# A helical minibinder for a bacterial N-acetyltransferase

The binder covers a mostly helical surface of its target, a bacterial N-acetyltransferase. Two short helices present a mix of nonpolar side chains and glutamates, with loops and a strand along one edge. The binder, 69 residues long, lays two helices of its own across this patch.

Target sequence: MNENYTIEPLTMSDYPEVYQLWSETEGVGVGPTDSEARVAFYLERNPGMSFVARADGTIIGAVLCGHDGRRGYLHHLAVRPEWRGKGVGQALVEHCLDGLRQVGIARCNIFVYTHNLPGRAFWEHLGWKERSDLIVMSHDV

Starting binder sequence: SSLEKRIALLEEYLVKVKRELRETREEAARAGGPRREFLELEAGAYVRIGKEVTEKIEELKRRLAAAQQ

All structures and outcomes here come from modelling and have not been checked by experiment. Each design is made from, and compared with, the parent sequence, meaning the best one so far.

## The surface around target Glu36

Y13W is predicted to diminish binding. In the binder's first helix, Tyr13 rests against target Tyr15, Pro16 and Glu36 and donates a hydrogen bond to Glu36. With tryptophan, the model cannot place the binder reliably. The larger ring may fit this pocket poorly.

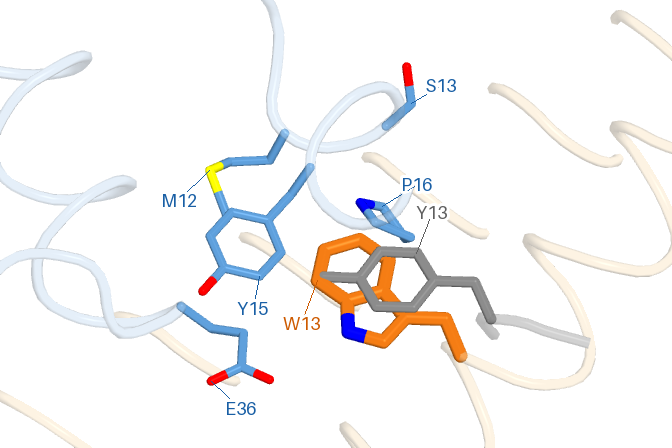
Y13W beside target Met12, Ser13, Tyr15, Pro16 and Glu36, with the old side chain gray, the new one orange and target residues blue. The close-ups each come from a single predicted structure, whose polar contacts are dashed; some don't hold up in repeat predictions, and the text doesn't count them.

K16G/A45V/K56Y comes out far behind in the prediction. Binder Lys16, in the first helix, forms a salt bridge with target Glu36, while Ala45 and Lys56, in the second, touch target Ala37 and Ser13. No dependable binding mode remains. Glycine removes the charge pair and tends to weaken helices, though any of the three replacements could contribute.

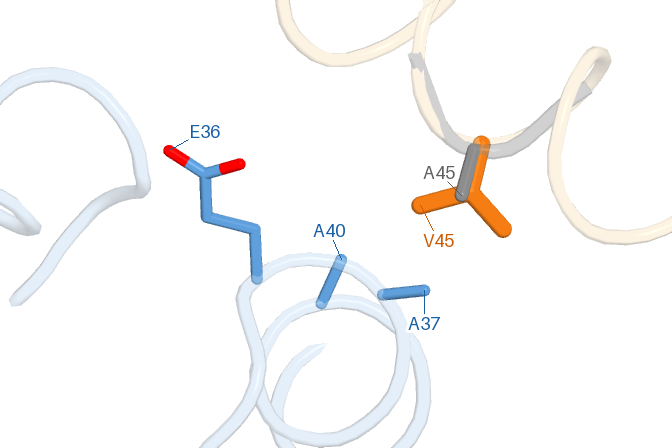
A45V overlaid on the parent's pose, near target Glu36, Ala37 and Ala40.

L10N/Y13F/E20R/I49A is predicted to diminish binding sharply, and its placement is uncertain. In the parent, binder Leu10 lies on target Ser13, Ile49 covers target Met12, Glu36 and Ala40 from the second helix, and Glu20 has no lasting contact. Asparagine and alanine strip nonpolar bulk from both helices, which may matter more than losing the Tyr13 hydroxyl.

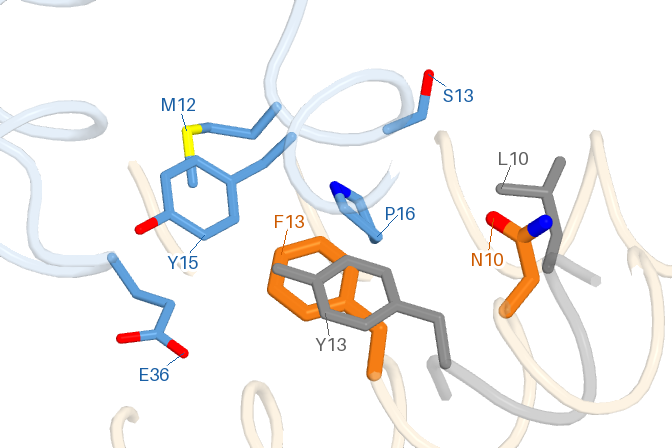
Y13F and L10N with target Met12, Ser13, Tyr15, Pro16 and Glu36.

E20L comes out ahead in the prediction and is carried forward. Where the first-helix glutamate had no partner, Leu20 leans on target Glu36, and binder Glu52 gains a hydrogen bond to the backbone of target Ser13. Leucine probably helps by removing a negative charge near Glu36 and offering nonpolar surface in its place.

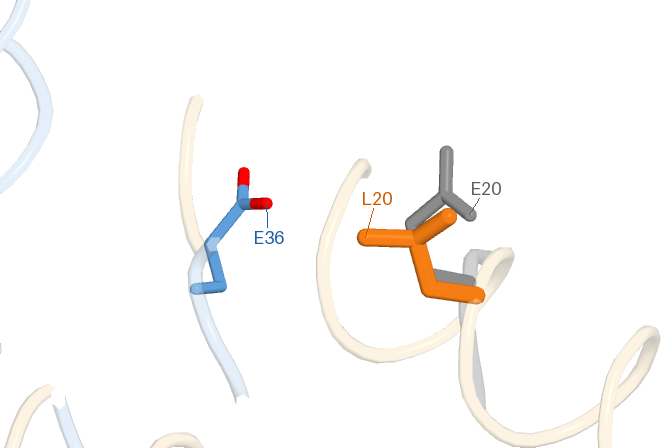
E20L next to target Glu36.

## Target Ala37, Met12 and their surroundings

With E42K, the design falls behind in the prediction. Glutamate and lysine at this second-helix position both touch target Ala37, so the contacts do not explain the loss. One possibility is that a positive charge sits poorly near the neighboring target Arg38.

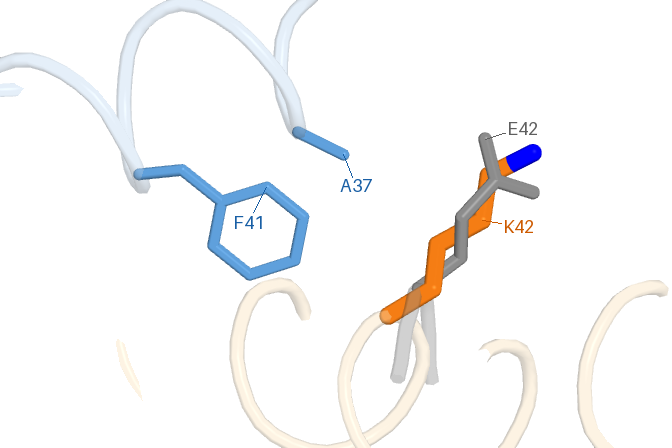
E42K near target Ala37 and Phe41.

A large drop in binding is predicted for L10H/I49D. Binder Leu10 and Ile49 ordinarily press against target Ser13 and the Met12, Glu36 and Ala40 patch, respectively, and the new design finds no convincing position. Aspartate would bury a negative charge beside Glu36, a likely penalty, although the histidine may also hurt.

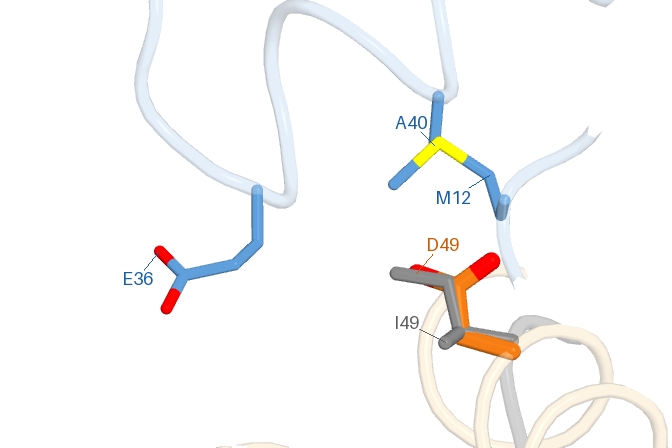
I49D with target Met12, Glu36 and Ala40.

R6W/K16Y/E52I also ends up far behind in the prediction. In the parent, binder Arg6 touches target Gly57 and sits near the like-charged Arg54, Lys16 pairs with target Glu36, and second-helix Glu52 hydrogen bonds to target Thr11 and the backbone of Met12 and Ser13. The replacements give up these polar bonds and add bulky rings. The resulting complex is too uncertain to show which change matters most.

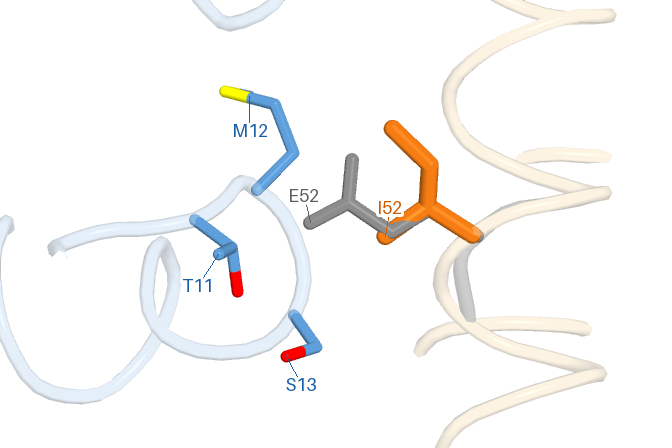
E52I superimposed on the parent's pose, beside target Thr11, Met12 and Ser13.

S2R/R6E/I49Y/E52S is predicted to diminish binding greatly. Binder Ser2, at the start of the first helix, only grazes target Asp56 and Gly57. Arginine there and glutamate at position 6 look complementary to target Asp56 and Arg54, yet no reliable complex forms. Tyrosine may be too large for the space Ile49 fills, and serine is probably too short to keep the hydrogen bonds of Glu52.

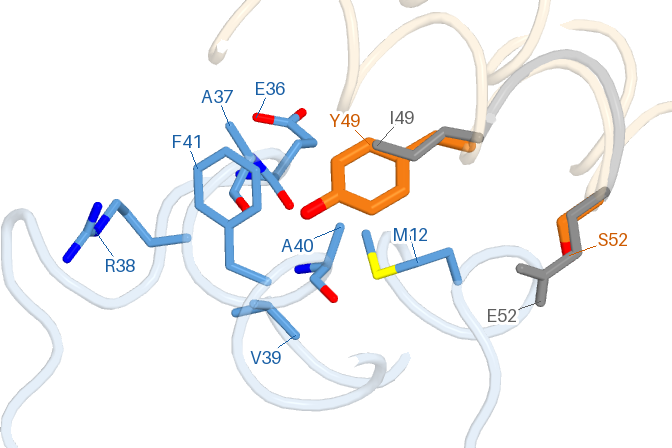
I49Y and E52S laid onto the parent's pose, with target Met12 and Glu36 through Phe41.

## Target Pro16, Glu44 and Asp56

L9I/R48E comes out behind in the prediction. In the first helix, Leu9 only brushes target Glu17, whereas Ile9 settles against target Pro16. In the second, Arg48 loses its salt bridge with target Glu44, and the new glutamate finds no partner. Turning an attraction into a likely repulsion seems to outweigh the added packing.

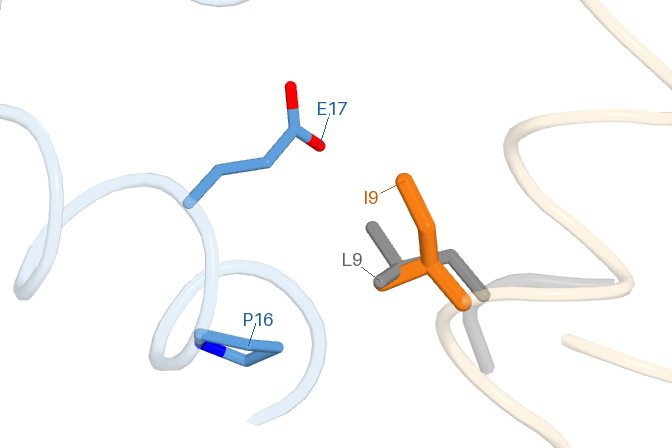
L9I beside target Pro16 and Glu17.

S2K/A45I is predicted to boost binding and becomes the parent sequence. Binder Lys2 reaches target Asp56 and forms a salt bridge that serine cannot. Ile45 touches target Ala37 and Phe41 as alanine did, but with more nonpolar surface. Binder Glu42 also trades its contact with Ala37 for a salt bridge to target Arg38. Either replacement could account for the gain.

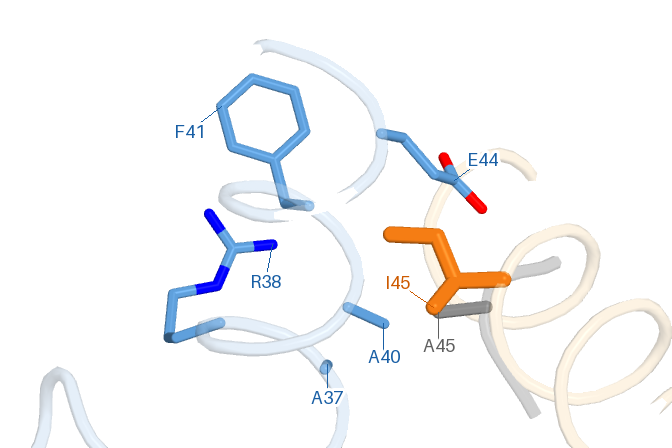
A45I with target Ala37, Arg38, Ala40, Phe41 and Glu44.

F38R/I45V/R48I, all in the second helix, lands far behind in the prediction. Binder Phe38 had skimmed target Arg38, and arginine there makes no lasting contact. Val45 keeps target Ala37 but no longer reaches Phe41, and Ile48 cannot pair with target Glu44. Binder Glu42 and Glu52 also lose their links to target Arg38 and Thr11, respectively. These losses probably add up.

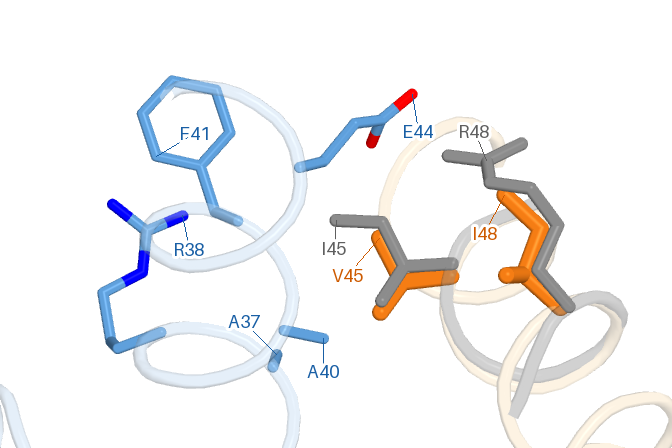
I45V and R48I near target Ala37, Arg38, Ala40, Phe41 and Glu44.

## From target Thr11 to Ala37

L9N/F38S/E52V comes out ahead in the prediction, so all three replacements are kept. Binder Leu9, by now resting on target Pro16 and Glu17, gives way to an asparagine with no steady partner, and Ser38 has none either. Val52 merely grazes target Thr11, Met12 and Ser13, without the glutamate's hydrogen bonds.

Elsewhere, binder Arg48 adds packing against target Glu44, Glu42 returns from target Arg38 to Ala37, and Val53 leaves target Ser13. The contacts do not readily explain the improvement, but they show that the hydrogen bonds of Glu52 are dispensable in this setting.

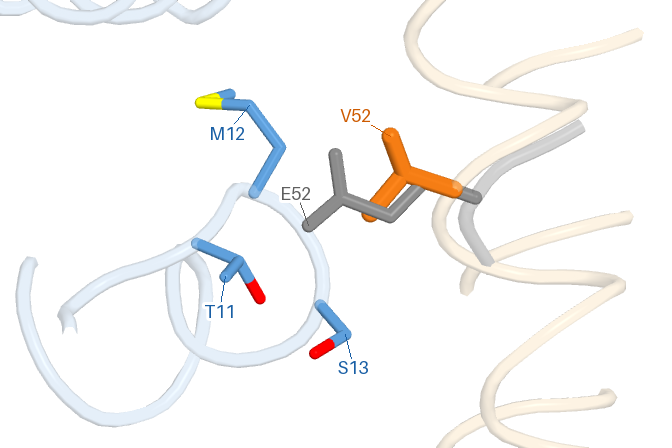
E52V beside target Thr11, Met12 and Ser13.

The model predicts that K2S/N9I/Y13F/E37R boosts binding, and this design becomes the parent sequence. Binder Ser2 gives up the salt bridge to target Asp56, while Ile9 restores packing on target Pro16. Phe13 keeps the tyrosine's contacts with target Tyr15, Pro16 and Glu36 and adds Met12. Second-helix position 37 stays clear of the target with either side chain.

Better nonpolar packing is a plausible cause. Tyr13 was no longer hydrogen bonding to Glu36 in the parent, so losing its hydroxyl may cost little. Y13F and Ile9 both appeared in earlier designs that fell behind, a reminder that accompanying replacements can decide an outcome.

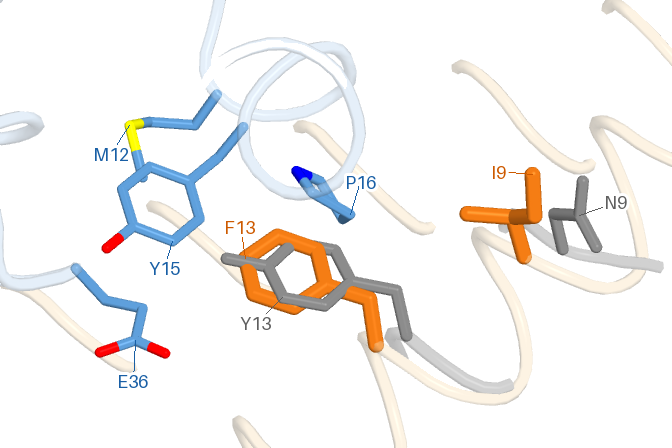
Y13F and N9I with target Met12, Tyr15, Pro16 and Glu36.

Y46H/V52S is predicted to diminish binding. In the second helix, Tyr46 lies against target Ala37, which the smaller, more polar histidine hardly reaches. Ser52 retains only a faint touch on target Ser13, where valine also grazed Thr11 and Met12. Thinner nonpolar coverage at these two sites probably explains the loss.

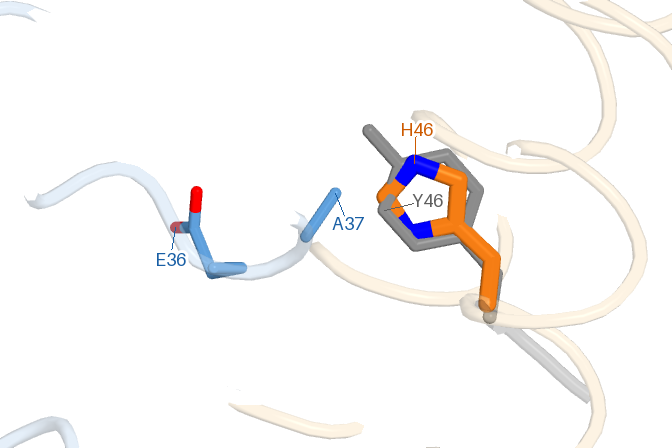
Y46H near target Glu36 and Ala37.

R6L/F13V/I45Y trails far behind in the prediction, with no trustworthy placement on the target. In the parent, binder Arg6 lies along target Arg54 despite their like charges, Phe13 fills its pocket, and Ile45 rests on target Ala37. Valine likely leaves the pocket underfilled and tyrosine may crowd Ala37, masking any benefit from removing the charge.

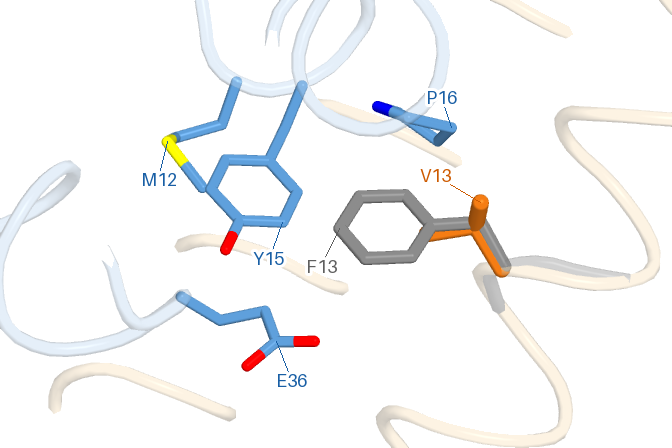
F13V placed on the parent's pose, among target Met12, Tyr15, Pro16 and Glu36.

F13L alone is predicted to diminish binding severely. Binder Phe13 spans target Met12, Tyr15, Pro16 and Glu36, and with leucine the model no longer settles on a complex. Nonpolar character is apparently not enough. Together with the tryptophan result, this suggests that the pocket suits the size and flat shape of a single six-membered ring.

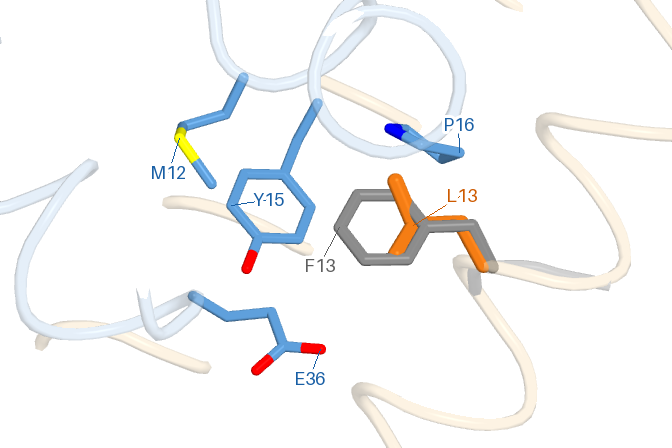
F13L overlaid on the parent's pose, with target Met12, Tyr15, Pro16 and Glu36.

## The whole interface

The best design overall is the one produced by K2S/N9I/Y13F/E37R. It differs from the start by L9I/Y13F/E20L/E37R/F38S/A45I/E52V, comes out far ahead of it in the prediction, and has a confidently modelled interface.

Final binder sequence: SSLEKRIAILEEFLVKVKRLLRETREEAARAGGPRRRSLELEAGIYVRIGKVVTEKIEELKRRLAAAQQ

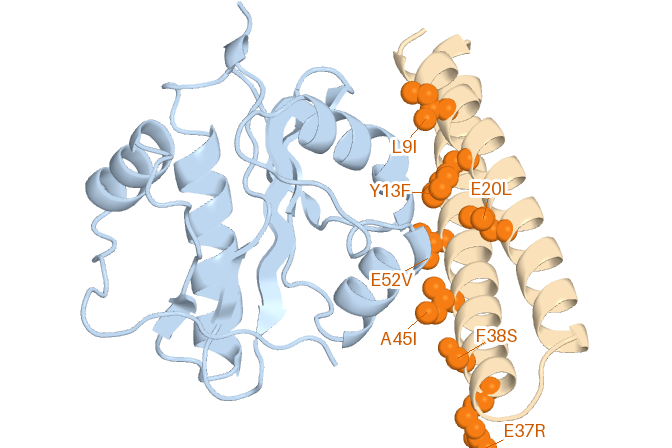
The final complex, with the target pale blue, the binder pale orange and side chains that differ from the start as orange spheres.

The predictions favor a nonpolar center flanked by positive charges that meet the target's glutamates. The clearest preference is a single aromatic ring at binder position 13, against target Met12, Tyr15, Pro16 and Glu36, with phenylalanine in the best design. Binder Ile49 covers target Met12, Glu36 and Ala40, Leu10 covers Ser13, Ile9 covers Pro16, and Ile45 and Tyr46 cover Ala37. Binder Lys16 and Arg48 pair with target Glu36 and Glu44. Support for these other positions comes from designs with several replacements and is less direct.

At binder position 20, the predictions prefer leucine to glutamate, although its contact with target Glu36 does not persist in the final model. The salt bridge to target Asp56 and the hydrogen bonds from position 52 appear optional. They argue against tryptophan or an aliphatic side chain at position 13 and against lysine at 42. More tentatively, they disfavor polar residues at 10, a small, acidic or bulky residue at 49, and loss of the positive charge at 16 or 48.